# Fitting a minibinder to the strands of a plant dehydratase

A site built largely from β-strands poses a double chemical problem: backbone groups need hydrogen-bond partners once water is displaced, and the nonpolar side chains around them need a matching shape. Here the site belongs to a green-plant 3-hydroxyacyl-[acyl-carrier-protein] dehydratase, and the binder has 87 residues. All structures and outcomes below are computed predictions, with no experimental measurement behind them.

Target sequence: MALTHKETPIETRFPAYPTVMDINKIREILPHRFPFLLVDRVIEYNPGVSAVGIKNVTINDNFFPGHFPERPIMPGVLMVEAMAQVGGVVMLQPEVGGSRENFFFAGVDKVRFRKPVIAGDTLVMRMTLMKLQKRFGIAKMEGKAYVGSDFLMATGSD

Starting binder: GDDDDGDVSVLMLFPRPPADVSKEEIREMVAVVKELFPSPESQRAIFNRLKRRLDSLPESNTAERRFLRLFLAEMAESDEDDDDDDQ

Here is the predicted structure of the unmutated complex.
């Protein structure tokens, strides 16, 4: 059969991320619209607990002409905004007590990115609810973002 | 900075403030925020983000502007001035 992983065409080596929630369902939960809606797909969903969302970063994203004309890099502030939107998917569910009308994102800029995110990357964002003060609807969440190998489903090592 | 893990982010969601939120309610909300985010670095990041939002709001958005002014003033209430700005 396959003697080495070189015999598997590269386009078949990595399964697509599952679609737990497509963009149509995301639009039912989140109020954001073009060009501010930054979550393309939810790939894992535990309402009121956690979610994993993705953004496919493309050369056509509207922030690249200005950031930077000679070196296209996704701005860190937009990565934080995308993570906040995944957090919104966790929070805007009945068992958490949230609704689209009763929440807004303040965001906390306490994030480190160890490498630039560039066109062609899939930004993978896990958001987990750490604490919710229900009286005021104030939530503390923890987020992790990944590009590359943490989500590779390699059948061979390359 | 950590050397091997992904990125960690701390995120806070506020409820949409009604126009008639009392100063006492705002004080209670700030107390909750300080309890959830006890780090001075986190509180400064929250303050700076909310201040940027206030600075960007239209003057006609009086309810949210009032909320943010009072919220930011309460967050800025210092413990002691003698230990922070002689750099």
């Amino acid at each position: 059969m396959a003697l080495t992983h070189k015999e598997t065409p590269i386009e078949t080596r990595f399964p697509a991320y599952p679609t737990v929630m497509d963009i149509n369902k995301i639009r039912e939960i989140l109020p954001h619209r073009f060009p501010f809606l930054l979550v393309d797909r939810v790939i894992e969903y535990n309402p009121g607990v956690s979610a994993v969302g993705i953004k496919n970063v493309t050369i056509n994203d509207n922030f690249f002409p200005g950031h930077f004309p000679e070196r296209p890099i996704m701005p860190g502030v937009l990565m934080v905004e995308a993570m906040a939107q995944v957090g919104g998917v966790v929070m805007l569910q009945p068992e958490v007590g949230g609704s689209r009308e009763n929440f807004f994102f303040a965001g906390v800029d306490k994030v480190r990115f160890r490498k630039p995110v560039i066109a062609g990357d899939t930004l993978v964002m896990r958001m987990t609810l750490m604490k919710l003060q229900k009286r005021f609807g104030i939530a503390k969440m923890e987020g992790k973002a990944y590009v590359g190998s943490d989500f590779l489903m390699a059948t061979g090592s390359d | 900075g950590d050397d091997d893990d992904g990125d960690v982010s701390v995120l806070m969601l506020f409820p949409r403030p009604p126009a008639d939120v009392s100063k006492e309610e705002i004080r209670e909300m700030v107390a909750v925020v300080k309890e959830l985010f006890p780090s001075p670095e986190s509180q400064r990041a929250i303050f700076n983000r909310l201040k940027r939002r206030l600075d960007s709001l239209p003057e006609s958005n009086t309810a949210e502007r009032r909320f943010l002014r009072l919220f930011l003033a309460e967050m800025a209430e210092s413990d002691e001035d003698d230990d922070d700005d002689d750099q």

Each step modifies the running best, which is initially the starting binder.

## The binder's strand

Step 1 is p.Phe14Leu. Predicted binding outlook: likely neutral. Leucine rests against target Phe104 and Ile138 just as phenylalanine does, so the aromatic ring seems dispensable in this arrangement. The starting binder remains the running best.

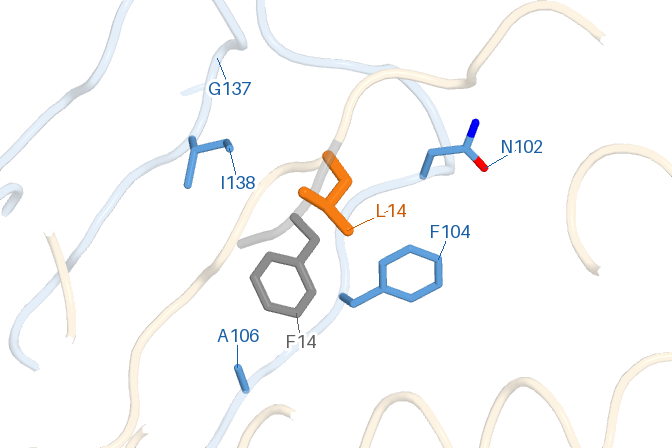
Binder p.Phe14Leu near target Phe104 and Ile138, with the old side chain gray, the new one orange and target residues blue. Dashes in these pictures mark polar contacts in a single prediction; the discussion ignores those that don't recur across predictions.

In step 2, the p.Val10Phe variant is predicted to bind more strongly than the running best. Valine only grazes the target, whereas phenylalanine reaches a pocket lined by target Val80, Met83, Ala84, Phe105, Val108, Met127 and Gly143, and its backbone pairs with target Met141. Binder Val8, Ser9 and Met12 gain contacts too, although Pro15 loses some. Burying the ring probably anchors the strand. The substitution is carried forward.

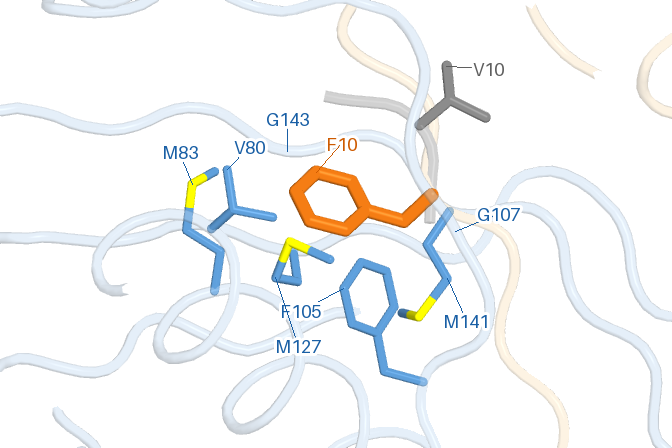
Binder p.Val10Phe with target Val80, Met83, Phe105, Met127 and Met141.

Step 3 looks at p.Leu11Val. Predicted call: reduces binding. The backbone hydrogen bonds to target Ala106 and Gly107 survive, and valine adds packing against Gly107, but binder Val8, Ser9 and Phe10 each give up some contact. Branching close to the backbone may nudge the strand out of its seat. Leu11 stays.

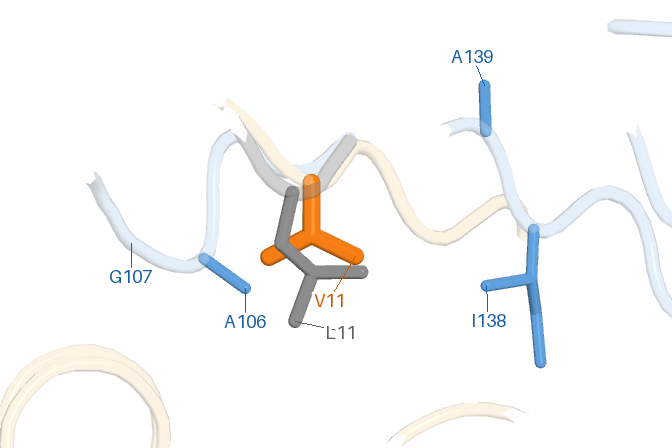
Binder p.Leu11Val beside target Ala106, Gly107 and Ile138.

In step 4, p.Phe10Arg in the binder is expected to lower affinity for the target. Arginine leaves the pocket and the backbone pairing with target Met141, and the binder shifts. It forms a salt bridge with target Asp109 but also sits near the positive target Lys140. That ion pair apparently cannot repay the lost nonpolar burial, and Phe10 stays.

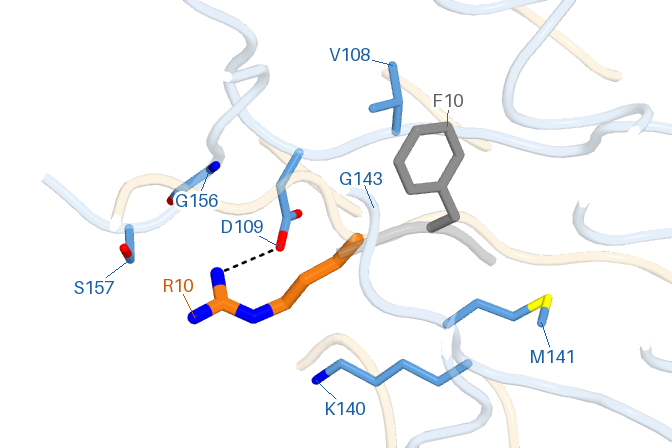
Binder p.Phe10Arg with target Val108, Asp109, Lys140 and Met141.

Step 5 combines p.Asp2Ala, p.Val8Ile, p.Phe14Tyr and p.Phe67Ala. Computed binding outlook: likely negative. Binder loop position 2 has no lasting contact either way, and Ile8 keeps valine's partners. Tyr14 stays against target Met91 and Phe103 while adding a hydrogen bond to the target Val96 backbone. In the binder's third helix, Ala67 loses the ring's contact with target Phe104, and binder Arg49 also loses its salt bridge to target Glu81. Either loss could matter, but no substitution can be blamed individually, and none is kept.

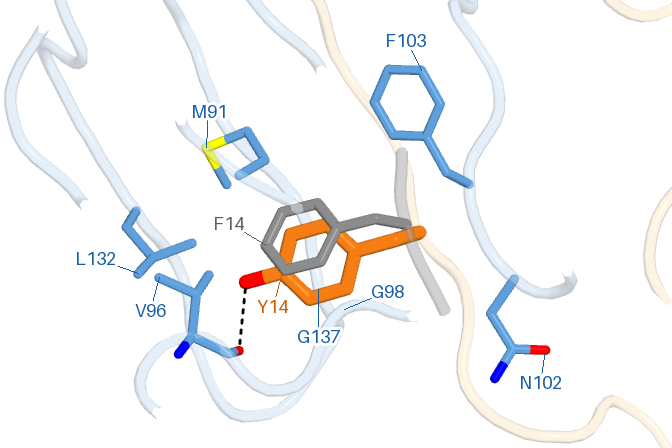
Binder p.Phe14Tyr among target Met91, Val96, Phe103 and Leu132.

Step 6's p.Phe10Trp variant is predicted to show weaker binding than the running best. Of the target's pocket residues, tryptophan retains only Val108, and the backbone bond to Met141 disappears. The indole is presumably too bulky to enter, which suggests that size matters here as well as hydrophobicity. Phe10 is retained.

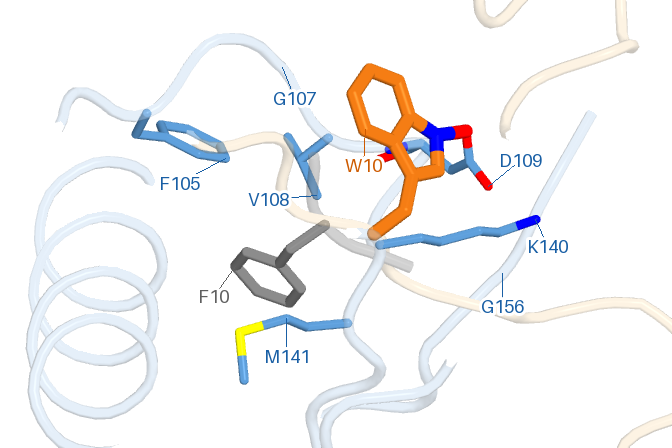
Binder p.Phe10Trp near target Phe105, Val108 and Met141.

Step 7 tries p.Leu13Glu. Predicted call: greatly reduces binding. Leucine lies against target Phe104, Ala106 and Ile138 and pairs with the Phe104 backbone. Glutamate loses all of this and merely brushes target Phe103. The binder moves, and even its Val8 loses backbone pairing with target Gly143. The cost of stripping water from a carboxylate on a nonpolar patch is the likely cause. Leu13 stays.

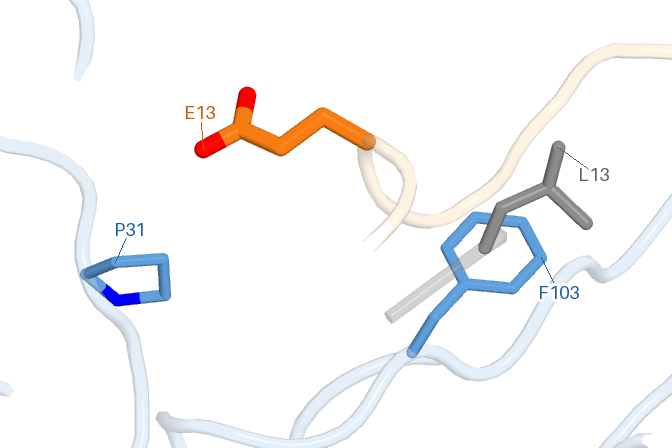
Binder p.Leu13Glu near target Pro31 and Phe103, with the old binder overlaid on the new pose.

In step 8, p.Phe14Trp is expected to leave affinity about where it is. Tryptophan keeps the backbone pairing with target Gly137, spreads onto target Asn102, Leu132 and Ile138, among others, and hydrogen-bonds to the target Gly97 backbone. The contacts do not explain why this broader footprint brings no gain. The running best is unchanged.

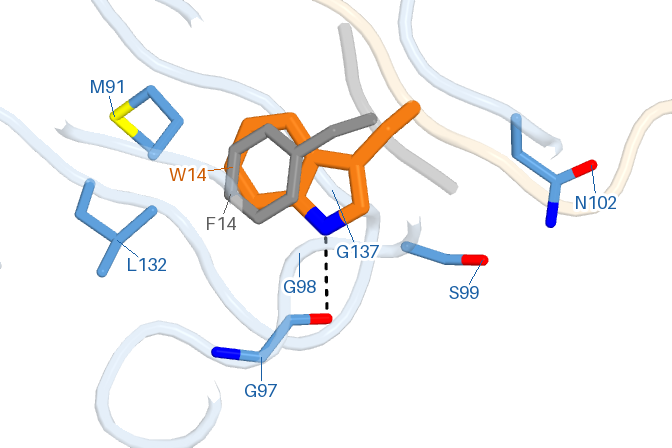
Binder p.Phe14Trp with target Met91, Gly97, Asn102 and Leu132.

## The flanking helices

Step 9 puts p.Met29Glu in the binder's first helix. Predicted binding outlook: likely strongly negative. Methionine covers target Phe136 and Ile138, while glutamate touches only Phe136. Binder Glu28 and Val32 also lose packing on that patch, and a new salt bridge from binder Glu25 to target Arg135 does not appear to compensate. As at binder position 13, charge seems poorly suited to a greasy surface. Met29 stays.

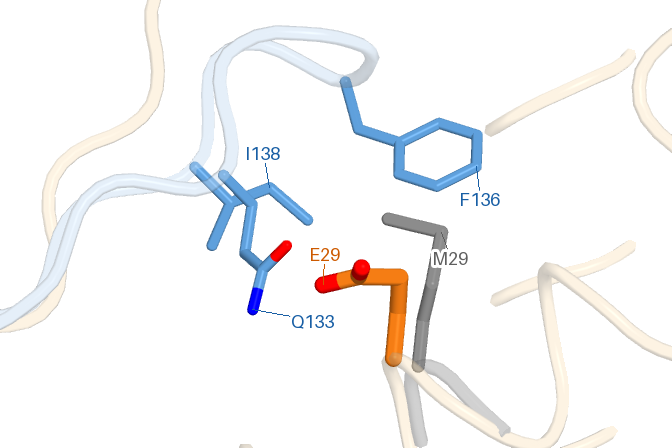
Binder p.Met29Glu beside target Gln133, Phe136 and Ile138, with the old binder superimposed on the new pose.

In step 10, the p.Ile46Lys variant is modelled as binding on par with the running best. From the second helix, lysine preserves the contact with target Gly107, adds Val108 and forms a salt bridge with Asp109. Binder Met12 and Phe14 each lose some packing, which, along with the cost of desolvating the charges, may cancel the benefit. Ile46 is retained.

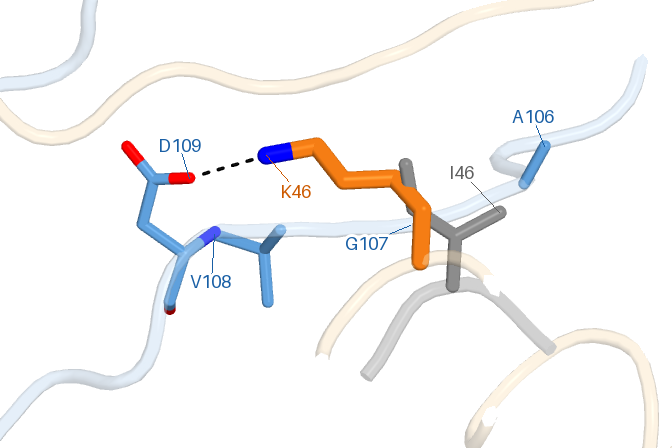
Binder p.Ile46Lys alongside target Gly107, Val108 and Asp109.

## Along the strand and its surroundings

Step 11 examines p.Val8Ala, near the start of the strand. Predicted call: enhances binding. Alanine keeps the packing on target Val111 and the backbone bond to target Gly143, but lets go of Met153. Binder Asp7 now touches target Lys144, and binder Arg49 hydrogen-bonds to the target Phe105 backbone. A smaller side chain may let the binder settle better, though the contacts give no firm explanation. Ala8 is carried forward.

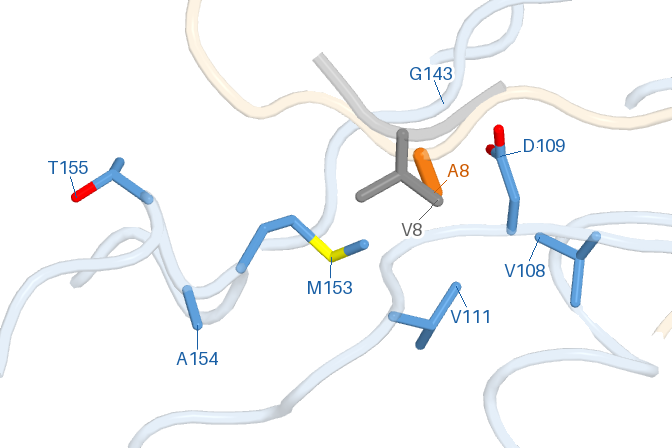
Binder p.Val8Ala with target Val111, Gly143 and Met153.

In step 12, p.Leu11Phe is expected to lower affinity for the target. The binder shifts, and the new ring abandons target Ala106 and Gly107 to take over both the pocket and the Met141 backbone bond. Binder Phe10 now pairs with target Asp109, and binder Ser9 with target Gly143. The strand appears to have slipped by one residue, filling the pocket at the expense of its neighbours' fit. Leu11 stays.

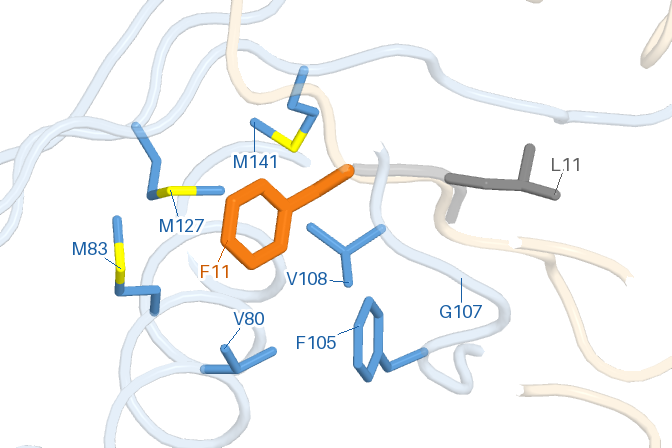
Binder p.Leu11Phe among target Val80, Met83, Phe105 and Met141.

Step 13 combines p.Met12Trp, p.Phe37Tyr, p.Arg49Phe and p.Glu64Val. Modelled binding outlook: likely strongly negative. On the strand, Trp12 keeps methionine's contacts and adds target Gly87, while binder Phe10 loses target Ala84, possibly through crowding. Tyr37, in a binder loop, loses target Asp109. In the binder's helices, Phe49 forfeits the salt bridge to target Glu81 and the hydrogen bond to target Phe105, and Val64 no longer reaches target Phe104. These effects cannot be separated, and the whole set is dropped.

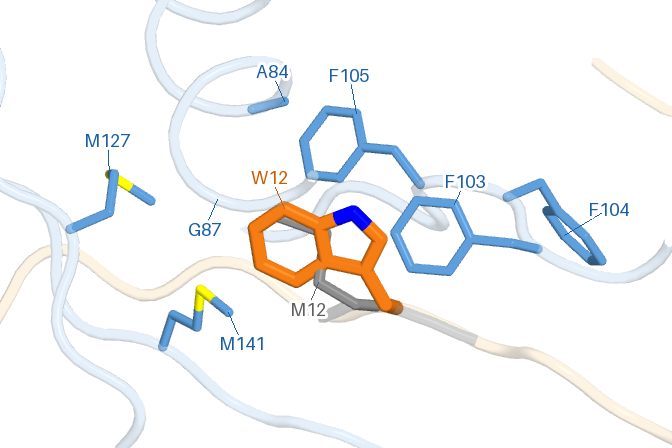
Binder p.Met12Trp with target Ala84, Gly87, Phe103 and Phe105.

Step 14's variant carries p.Asp7Gly, p.Met12Phe, p.Phe14Lys and p.Val32Ile, and is predicted to bind more strongly than the running best. Gly7 removes a loop carboxylate that sits close to target Glu142, plausibly easing repulsion. Phe12 gives up target Phe103 but gains Gly87 and Met91 on the target helix. Lys14 trades some nonpolar packing for contact with target Asn102 and a hydrogen bond to the target Gly97 backbone. Ile32 keeps valine's target partners, Gln133, Phe136 and Ile138. The credit belongs to the group, and all four are carried forward.

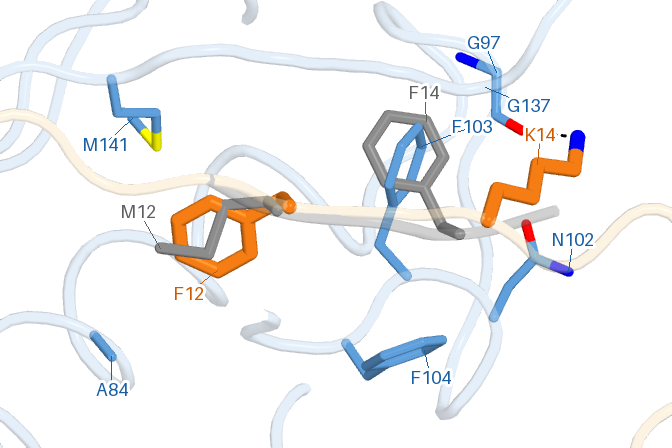
Binder p.Met12Phe and p.Phe14Lys with target Ala84, Gly97, Asn102 and Met141.

Step 15 looks at p.Gly6Asp, in the loop before the strand. Predicted call: does essentially nothing to binding. Both residues only skim target Phe151 and Met153, with aspartate also brushing Glu142. Binder Asp5 and Gly7 gain hydrogen bonds, but these may be worth little in a loosely held loop. Gly6 stays.

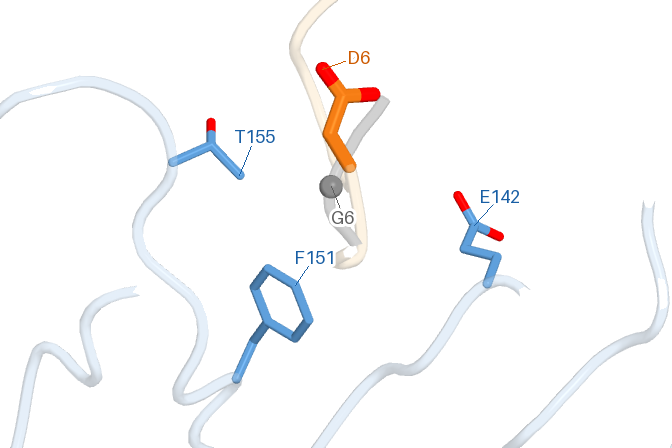
Binder p.Gly6Asp near target Glu142, Phe151 and Thr155.

In step 16, p.Lys14Met is expected to lower affinity. Methionine adds packing on target Met91, Val96 and Gly98 but loses the Gly97 hydrogen bond and the Asn102 contact. Binder Phe12 also loses target Gly87 and Met91, and binder Glu41 loses its salt bridge to target Lys110. Since nonpolar residues are tolerated here in earlier designs, lysine's advantage may depend on having Phe12 nearby. Lys14 stays.

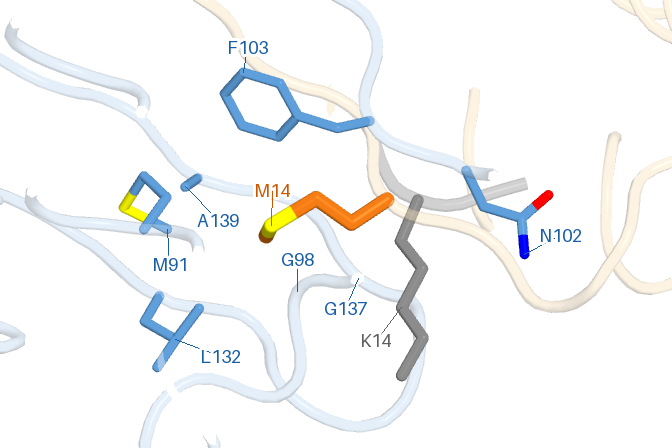
Binder p.Lys14Met with target Met91, Gly98, Asn102 and Phe103.

Step 17 is p.Leu11Met. Predicted binding outlook: likely negative. Like valine, methionine preserves the backbone bonds and adds packing on target Gly107. However, binder Leu13 comes away from target Ala106 and Ile138, and binder Glu41 loses its salt bridge. Every replacement tried for Leu11 disturbs its neighbours, suggesting that leucine's shape helps seat the strand. The substitution is dropped.

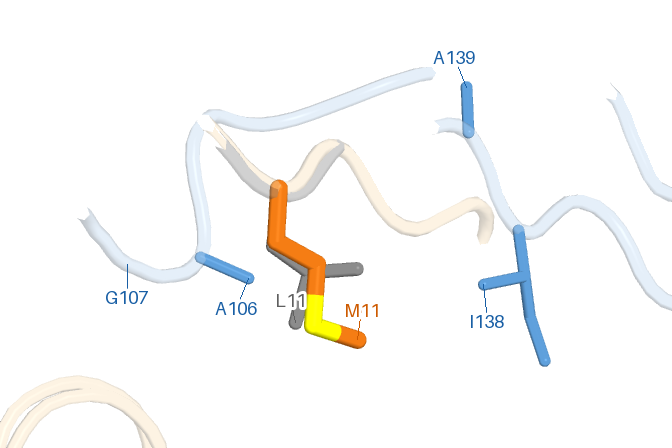
Binder p.Leu11Met beside target Ala106, Gly107, Ile138 and Ala139.

## The interface as a whole

The overall best is the step 14 design, carrying p.Asp7Gly, p.Val8Ala, p.Val10Phe, p.Met12Phe, p.Phe14Lys and p.Val32Ile. It is predicted to bind far better than the start, and its interface is modelled with confidence.

Final binder: GDDDDGGASFLFLKPRPPADVSKEEIREMVAIVKELFPSPESQRAIFNRLKRRLDSLPESNTAERRFLRLFLAEMAESDEDDDDDDQ

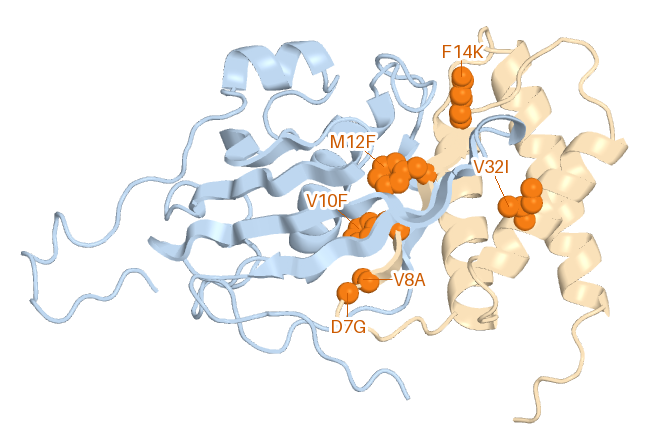
The final complex, with the target pale blue, the binder pale orange and side chains that differ from the start as orange spheres.

The predictions favor a binder strand, positions 8 to 14, that pairs its backbone with target strands on both sides. They favor phenylalanine at 10 to fill the nonpolar pocket, a small alanine at 8, and leucine at 11 and 13. Lysine at 14 is preferred to methionine in the final setting, while Gly7, Phe12 and Ile32 are supported only as part of a group. Beyond the strand, the models favor a hydrophobic binder Met29 over target Phe136 and Ile138. Binder Arg49 supplies a salt bridge to target Glu81, though it is never varied alone.

Above all, the predictions argue against negative charge at binder positions 13 and 29. They also disfavor a charged or oversized residue at 10, and a phenylalanine at 11 that competes for the pocket. Extra bulk at 14 or an added salt bridge at 46 brings no predicted gain, so judge each new contact by how the rest of the strand responds.